The target is the flagellar assembly factor FliW from a Chloroflexota bacterium: MMTAPAMTTAELNFPEGLVGCPEWQHFVLESNPAMAPVVLLNSTDEPILSLPAVNPWLVKPDYAPTLGDADRLALAPESDSDLEWLAVLNIQPEPLRVTANLLGPLVVNRRTGMARQVILSNSGYPAAYPIQAPWQPAAGPEVRHARPDATA

The starting design is a 65-residue minibinder with three helices: SRRRFDLGLSDEAVEEMEERARLLEEYVRALRAGDREAVERFERRVREDPSLRGFGYDEFREARR

Structure prediction before any mutation:
């Protein structure tokens, strides 16, 4: 029996919630092929809310976040390959404008579903990094040395 | 850079993003206006059809505070 590519889901738990919204702790991560590469974090604490997000290296190939010791300890990865990074998107519809929060990415332990919003203080990364609309391949130079990480 | 080329959004996905952002703006507008009937109607529709969830974060957070 052949099956078409299907939407998949995973439960995520942010024990400290999102910055400014500590009550938003429980999300279902939805990966729908029709929306790829955008994934959706659907809040179960606020049912009308969905947070679109992407792998931040798709919008900024030279992104170089560092995970502090306290954040790493809270996420409790067995190895760095457990961790997945997401940048939440803000979308203005008329005119269409999309930005990615590179200052406060979400980091998920994909093995356990434990997640945190990590604030990259003093990094210089913006909370509203502009993305061309419609979403396009980067216009800039190719990244010759693809990210060394396994997170792609 | 080549991965970004391979992961371009379809026109349908862009339209979906735009529509879902518009839905959130409608909800936030109802919240700010204190239009409880519109808020409850919107919440019921999303409960019955989760594809109507709004896309957003900053504006919704501000409206809740």
């Amino acid at each position: 029996m052949m099956t078409a590519p299907a939407m998949t889901t995973a439960e995520l738990n942010f024990p400290e919630g999102l910055v400014g919204c500590p009550e938003w702790q429980h999300f279902v991560l939805e990966s729908n092929p029709a929306m790829a590469p955008v994934v959706l974090l659907n809040s179960t604490d606020e049912p009308i809310l969905s947070l679109p997000a992407v792998n931040p290296w798709l919008v900024k190939p030279d992104y170089a976040p560092t995970l502090g010791d306290a954040d790493r300890l809270a996420l409790a990865p067995e190895s760095d390959s457990d961790l997945e990074w997401l940048a939440v998107l803000n979308i203005q519809p008329e005119p269409l404008r999309v930005t990615a929060n590179l200052l406060g990415p979400l980091v998920v332990n994909r093995r356990t579903g434990m997640a945190r919003q990590v604030i990259l203080s003093n990094s210089g990364y913006p909370a509203a990094y502009p993305i061309q609309a419609p979403w396009q391949p980067a216009a800039g130079p190719e990244v010759r040395h693809a990210r060394p990480d396994a997170t792609a | 850079s080549r991965r970004r080329f391979d992961l371009g959004l379809s026109d349908e996905a862009v339209e979906e993003m735009e529509e879902r952002a518009r839905l959130l703006e409608e909800y936030v507008r109802a919240l700010r206006a204190g239009d409880r009937e519109a808020v409850e109607r919107f919440e019921r529709r999303v409960r019955e059809d989760p594809s109507l969830r709004g896309f957003g974060y900053d504006e919704f957070r501000e409206a809740r505070r």

The site centres on FliW residues 46 to 52, a loop running into a strand that offers backbone hydrogen bonds and the hydrophobic side chains of Ile48 and Leu49. Binder loop residues 53 to 56 lie along it, and the third helix reaches FliW Trp24. The binder's N-terminal loop and first helix cover further target patches around Met35 and Pro37 and around Ile91 and Pro93.

All structures and effects on binding here are a prediction model's estimates, presumably reasonable but never measured. Each variant is built on and compared with the best design so far, called the reference.

## Variant 1: Leu9Ile/Leu24Trp

Relative to the starting design, Leu9Ile/Leu24Trp makes the predicted interaction neither stronger nor weaker, and is not kept. In the N-terminal loop, Ile9 holds FliW Pro37 but loses Val38, while Trp24 on the binder's first helix newly reaches FliW Ile48. The binder shifts, and its Arg53 loses some hydrogen bonds to the target backbone, so gains and losses may cancel.

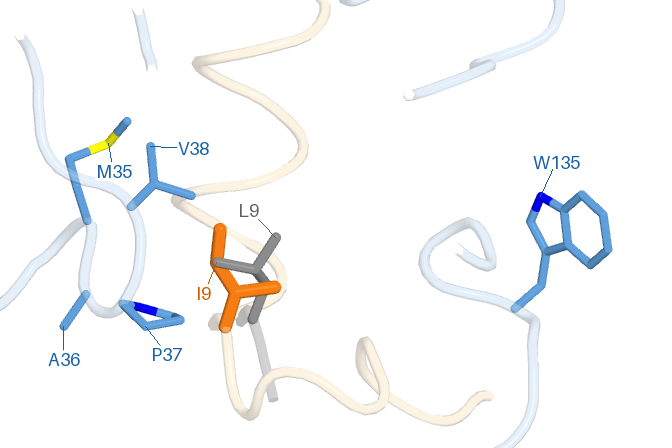
Leu9Ile beside FliW Met35, Pro37 and Val38, with the old side chain gray, the new one orange and target residues blue. The close-ups each come from a single predicted structure, whose polar contacts are dashed; a bond that most other predictions lack is treated as absent in the text.

## Variant 2: Phe60Leu

The short version for Phe60Leu is better predicted binding, and it becomes the reference. On the third helix, leucine meets the same FliW residues as phenylalanine: Trp24, Glu46, Ile48 and Leu49. The smaller, branched side chain may fit among them more comfortably. Binder Arg53 also gains contact with FliW Leu49, although binder Gly56 loses its backbone hydrogen bond to FliW Ser50.

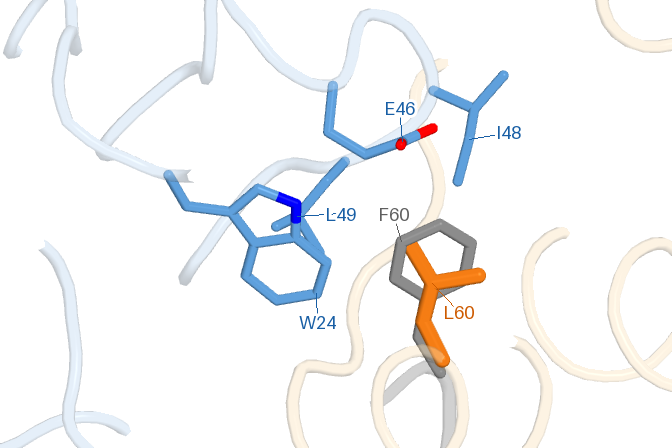
Phe60Leu among FliW Trp24, Glu46, Ile48 and Leu49.

## Variant 3: Phe42Tyr/Asp58Asn

For Phe42Tyr/Asp58Asn, the computation gives tighter binding, and both substitutions are carried forward. Tyr42 on the second helix preserves the contact with FliW Ile48. On the third helix, Asn58 grazes FliW Asn90, whereas the aspartate has no steady partner. Binder Glu18 also gains a hydrogen bond to the backbone of FliW Glu94, despite their like charges. Removing the aspartate's charge may help, but neither substitution is tested alone.

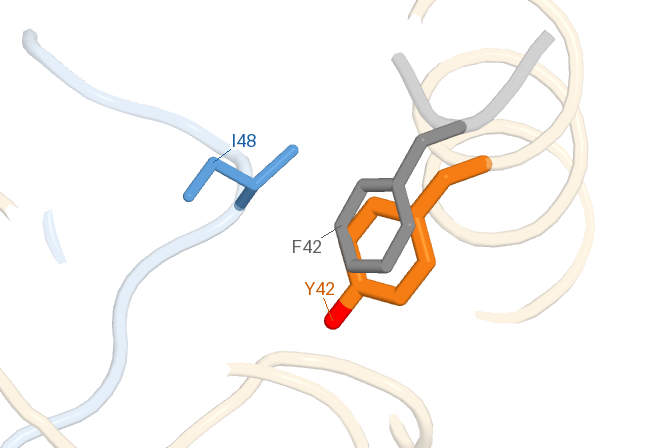
Phe42Tyr beside FliW Ile48.

## Variant 4: Asp6Phe/Leu60Gln

The sequence containing Asp6Phe/Leu60Gln is predicted to bind far more loosely and is dropped. Phe6 in the N-terminal loop gains packing against FliW Val98 and Ile131. Gln60, however, retains only FliW Leu49 of leucine's partners, and binder Gly54 loses its backbone hydrogen bonds to the target. A polar amide in a largely hydrophobic pocket is the likelier cause, though Phe6 could contribute.

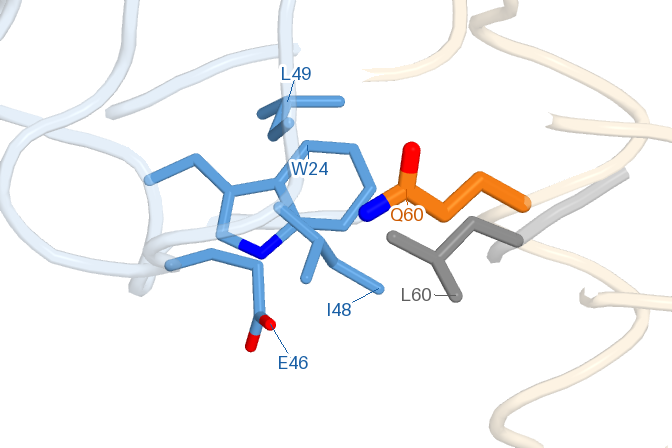
Leu60Gln among FliW Trp24, Glu46, Ile48 and Leu49.

## Variant 5: Arg4Ser/Gly54Arg

Arg4Ser/Gly54Arg makes the modelled interaction weaker, so the reference stands. Ser4 gives up a marginal contact with FliW Pro134. Arg54 keeps glycine's backbone hydrogen bonds to FliW Ile48 and Ser50 and lays its side chain on Ile48, which binder Tyr42 no longer touches. A long side chain at this loop position may crowd its neighbours.

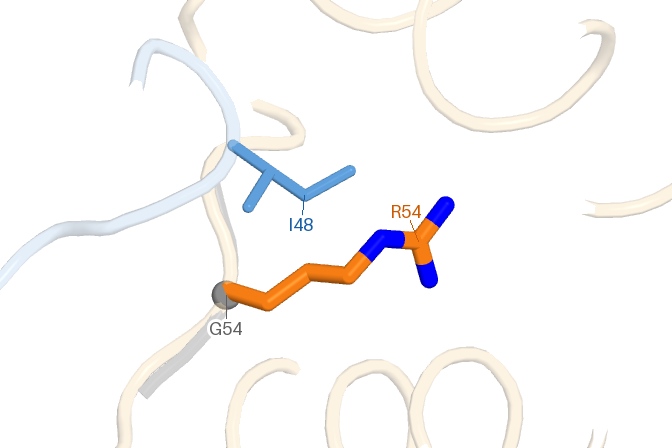
Gly54Arg beside FliW Ile48.

## Variant 6: Glu16Ser

The prediction for Glu16Ser is, in short, no real change, and it is not kept. Glutamate on the first helix rests against FliW Met35, which the shorter serine scarcely reaches. That contact apparently contributes little.

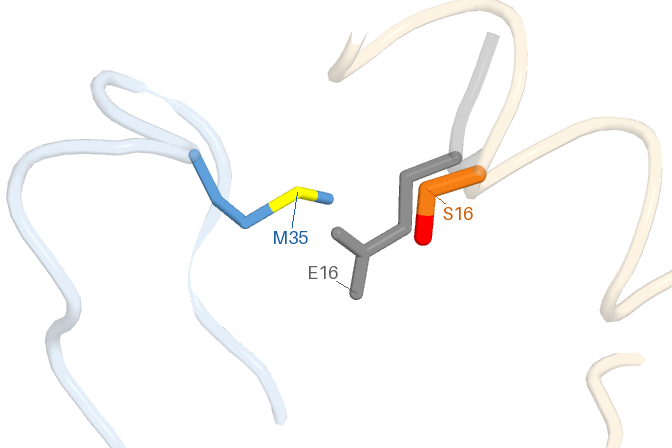
Glu16Ser beside FliW Met35.

## Variant 7: Glu18Ile/Phe55Leu

Computed binding for Glu18Ile/Phe55Leu is weaker, and the pair is set aside. Ile18 on the first helix keeps FliW Leu96 but loses Pro93 and the hydrogen bond to the Glu94 backbone. In the binder's loop, Leu55 still meets FliW Leu40, Ser50, Pro52 and Ile91, though it may fill that space less fully than a ring. Either substitution could be responsible.

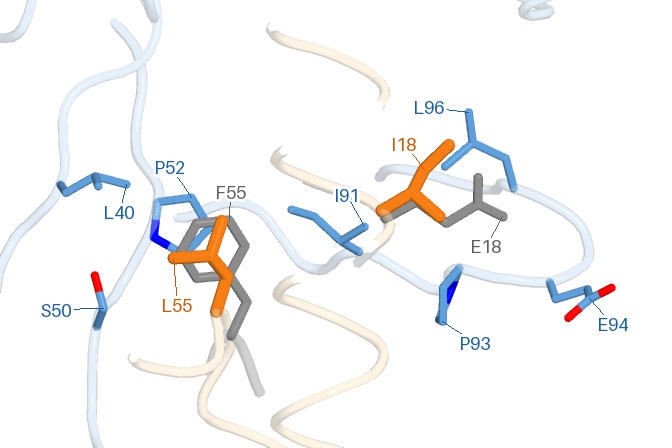
Phe55Leu and Glu18Ile with FliW Leu40, Pro52, Ile91, Pro93 and Leu96.

## Variant 8: Arg53Gln/Arg61His

With Arg53Gln/Arg61His, the binder is expected to hold the target far more loosely, and neither is kept. Gln53 still hydrogen-bonds to the target backbone but loses FliW Asn42. His61 on the third helix stays against FliW Cys21 and trades packing on Gly20 for a hydrogen bond to its backbone. These modest changes do not explain so large a drop; removing two positive charges near FliW Glu46 might.

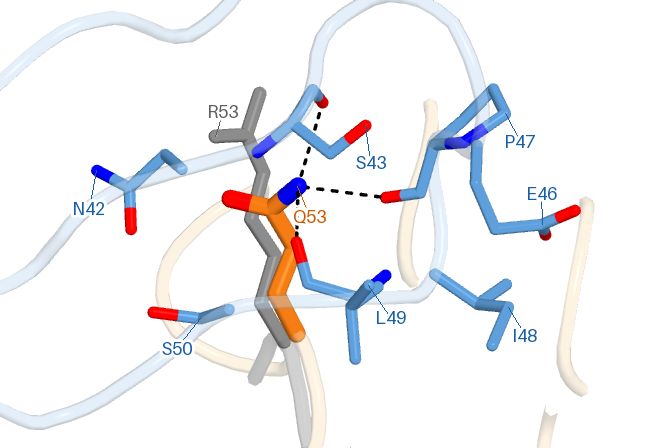
Arg53Gln with FliW Asn42, Ser43 and Glu46 through Ser50.

## Variant 9: Leu24Met/Tyr57Gln

Relative to the reference, Leu24Met/Tyr57Gln strengthens the predicted interaction, and both are carried forward. Met24 settles against FliW Leu49, whereas leucine only brushes Ile48. Gln57 on the third helix gives up FliW Leu18 and Cys21, keeps Trp24 and Leu51, and also reaches Leu49. Better coverage of that leucine is a plausible reason, but the credit cannot be divided.

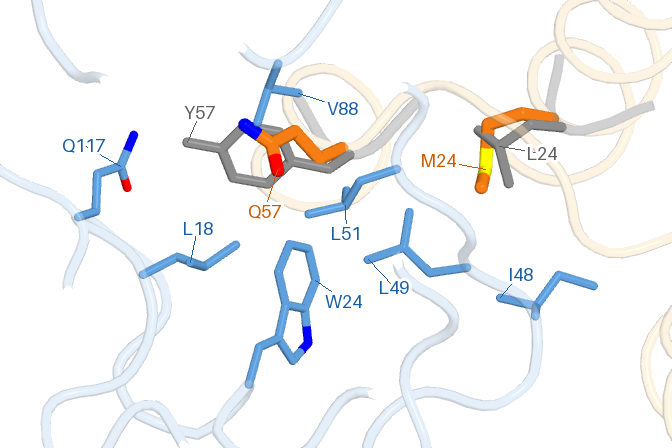
Tyr57Gln and Leu24Met with FliW Leu18, Trp24, Ile48, Leu49 and Leu51.

## Variant 10: Glu16Asp/Arg53Glu

In brief, Glu16Asp/Arg53Glu is predicted to bind worse and is dropped. Asp16 nearly loses FliW Met35, a loss already tolerated with serine. Glu53 keeps FliW Asn42 and Ile48 but loses the hydrogen bonds to the Ser43 and Pro47 backbone, along with other packing. Position 53 is therefore the main suspect, since a carboxylate cannot donate hydrogen bonds to carbonyls as arginine does.

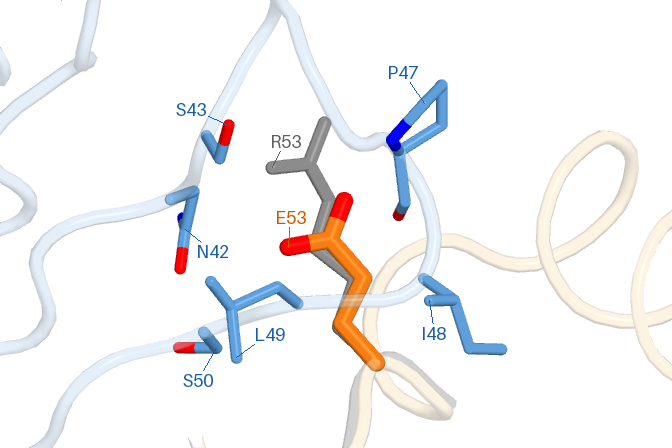
Arg53Glu with FliW Asn42, Ser43 and Pro47 through Ser50.

## Variant 11: Leu7Trp/Glu25Ser

For Leu7Trp/Glu25Ser, computed binding is essentially unaltered, and the reference stays. Trp7 in the N-terminal loop keeps FliW Pro37 and exchanges Leu58 for Val54, Val59 and Ile131. Ser25 on the first helix loses FliW Pro93, and binder Leu9 loses FliW Val38. The larger ring's gains may be offset, or these contacts may all matter little.

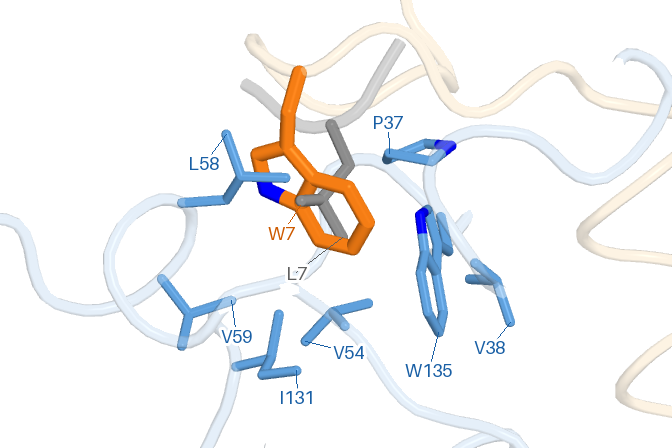
Leu7Trp with FliW Pro37, Val54, Leu58, Val59 and Ile131.

## Variant 12: Arg22Leu

The sequence containing Arg22Leu is modelled to bind about as tightly as the reference and is not adopted. This first-helix position swaps a salt bridge with FliW Glu94 for packing against Pro93 and Glu94. Exposed salt bridges compete with water, which may be why this one is replaceable.

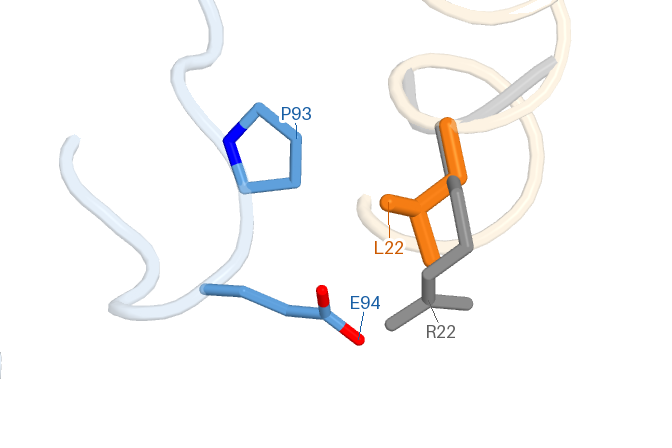
Arg22Leu beside FliW Pro93 and Glu94.

## Variant 13: Glu16Lys/Val46Pro

Glu16Lys/Val46Pro weakens the predicted interaction and is discarded. Lys16 leaves FliW Met35, while Pro46 on the second helix keeps FliW Ile48 and adds Pro47. Binder Gln57 loses FliW Leu49. Proline lacks the amide hydrogen a helix relies on and may distort the local backbone, although the charge reversal at position 16 could also matter.

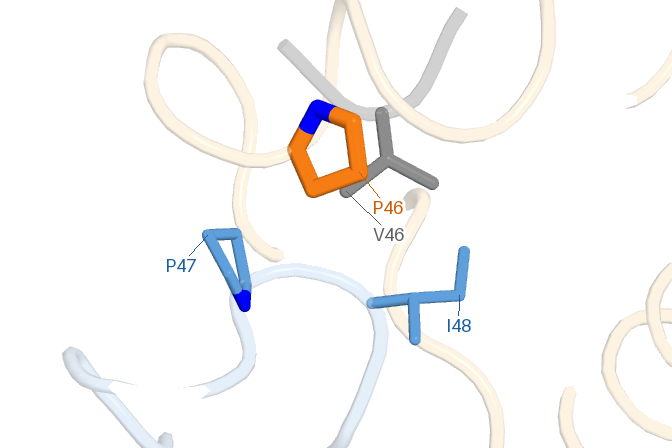
Val46Pro beside FliW Pro47 and Ile48.

## Variant 14: Arg4Ala/Tyr27Phe

The short version for Arg4Ala/Tyr27Phe is no expected change in binding, so the reference stands. Ala4 loses arginine's contact with FliW Pro134, and Phe27 on the first helix lies against FliW Ile48 as tyrosine does. Both the arginine and the tyrosine hydroxyl seem dispensable.

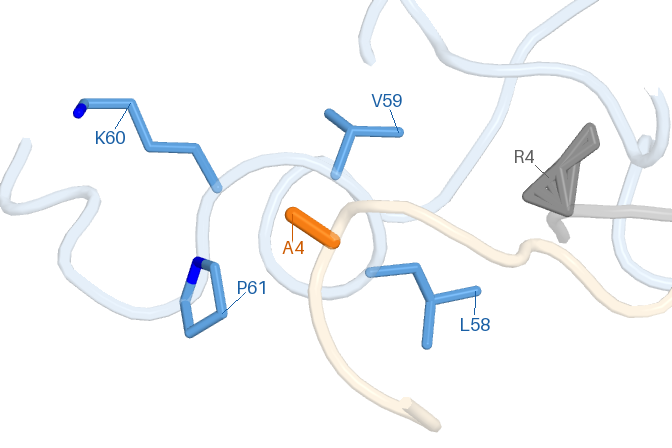
Arg4Ala, with the old binder laid onto the new pose, near FliW Leu58 through Pro61.

## Variant 15: Phe5Gly

The computation for Phe5Gly gives about the same binding, and it is not kept. Removing the ring from the N-terminal loop sacrifices packing on FliW Ala133 and Pro134, leaving only a faint touch on the proline. This edge of the site appears to contribute little.

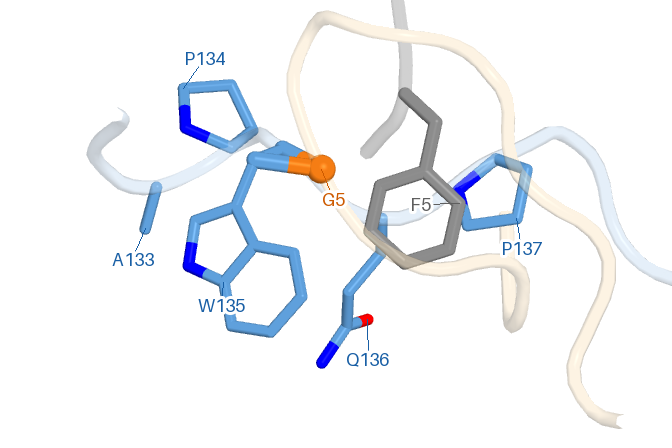
Phe5Gly beside FliW Ala133 through Pro137.

## Variant 16: Arg4Glu

With Arg4Glu, the binder is predicted to hold the target with unchanged tightness, and the reference stays. Contact with FliW Pro134 disappears, as with alanine. Tolerance of a reversed charge here suggests that Gly54Arg accounts for the decline in variant 5.

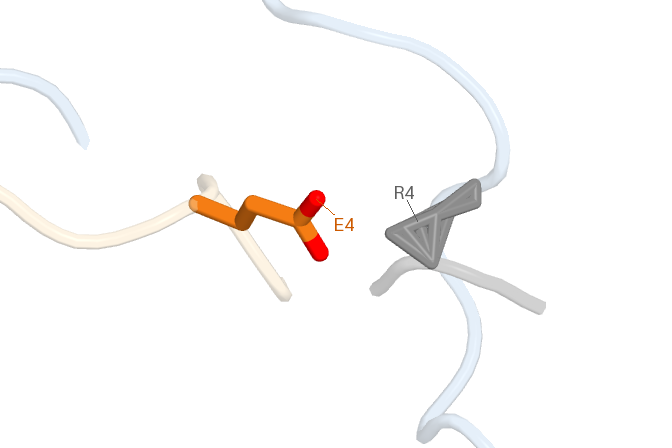
Arg4Glu, with the old binder laid onto the new pose and no target residue close enough to draw.

## Variant 17: Arg22Tyr/Tyr42Leu

Relative to the reference, Arg22Tyr/Tyr42Leu leaves the modelled interaction about level and is not adopted. Tyr22 replaces the salt bridge to FliW Glu94 with a hydrogen bond and packs against Pro93 and Glu94. Leu42 hardly reaches FliW Ile48, but binder Leu23 now contacts it, perhaps compensating.

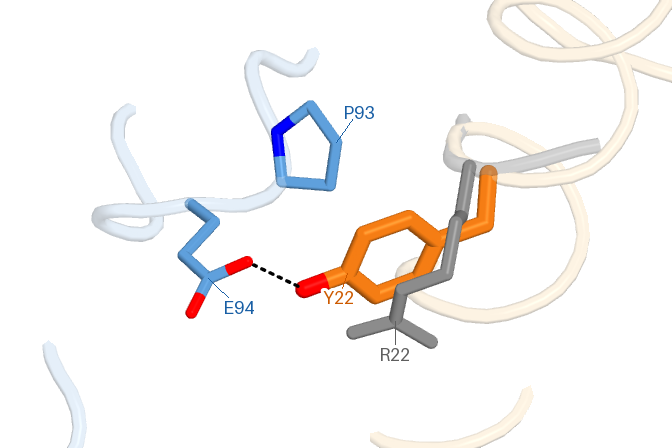
Arg22Tyr beside FliW Pro93 and Glu94.

## Variant 18: Leu60Met

Put briefly, Leu60Met is predicted to bind far worse, and leucine stays. Methionine keeps FliW Trp24, Glu46 and Ile48, but both it and binder Gln57 lose FliW Leu49. Hydrophobicity alone seems insufficient here: the flexible, unbranched chain may fail to reproduce leucine's fit.

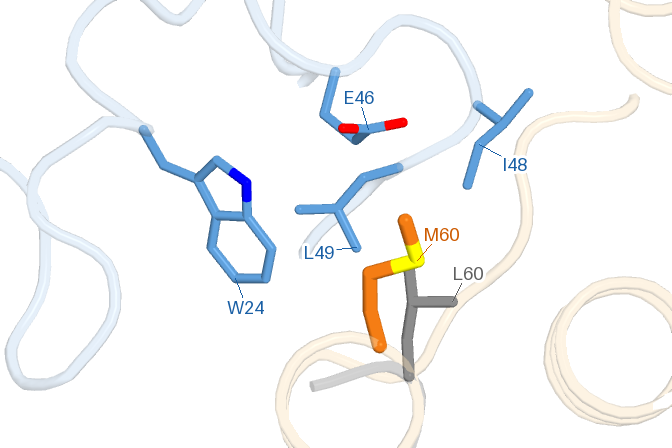
Leu60Met among FliW Trp24, Glu46, Ile48 and Leu49.

## Variant 19: Arg53His/Arg65Leu

Computed binding for Arg53His/Arg65Leu is weaker, and the pair is dropped. The binder's last residue has no steady target contact in either form. His53 keeps FliW Asn42, Ser50 and the hydrogen bond to the Pro47 backbone, but loses the bond to Ser43 and packing along Pro47 to Leu49. Histidine's shorter reach and weaker charge are plausible causes.

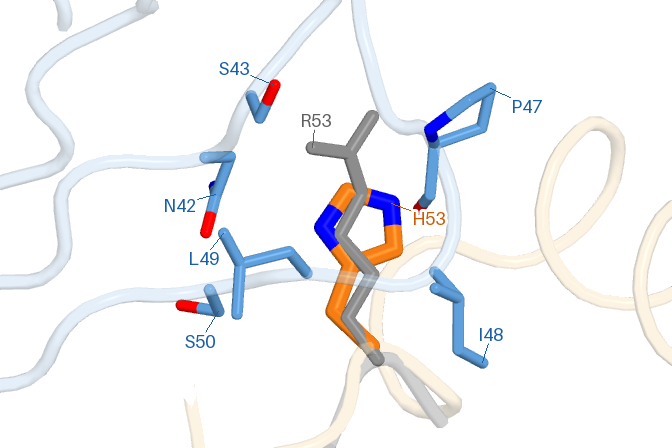
Arg53His with FliW Asn42, Ser43 and Pro47 through Ser50.

## The resulting design

The best design is variant 9, which carries Leu24Met/Phe42Tyr/Tyr57Gln/Asp58Asn/Phe60Leu. It is predicted to bind far better than the starting design, and its interface is modelled with confidence.

Its sequence is: SRRRFDLGLSDEAVEEMEERARLMEEYVRALRAGDREAVERYERRVREDPSLRGFGQNELREARR

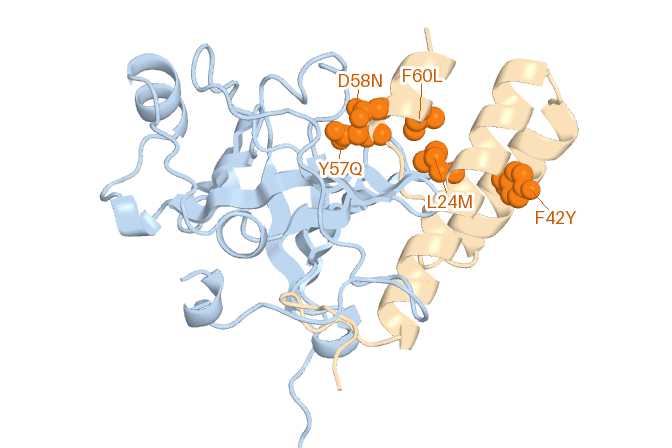
The final complex, with FliW pale blue, the binder pale orange and side chains that differ from the start as orange spheres.

The predictions favor a binder that fits closely around FliW Ile48 and Leu49. The clearest preference is for leucine at binder position 60, where phenylalanine does worse and methionine far worse. Met24 with Gln57, both touching FliW Leu49, is favored as a pair, as is Tyr42 with Asn58.

In the binder loop along the target strand, the predictions favor keeping Arg53 for its reach and hydrogen bonds, Gly54 for backbone pairing without bulk, and Phe55 for hydrophobic packing. Arg61 on the third helix also looks worth retaining. These preferences are less certain because they come from paired substitutions.

Binder positions 4, 5 and 22 tolerate very different side chains, and position 16 accepts serine, with no predicted gain. The changes to avoid are a polar or unbranched residue at 60, a shorter or acidic one at 53, bulk at 54 and, probably, proline at 46.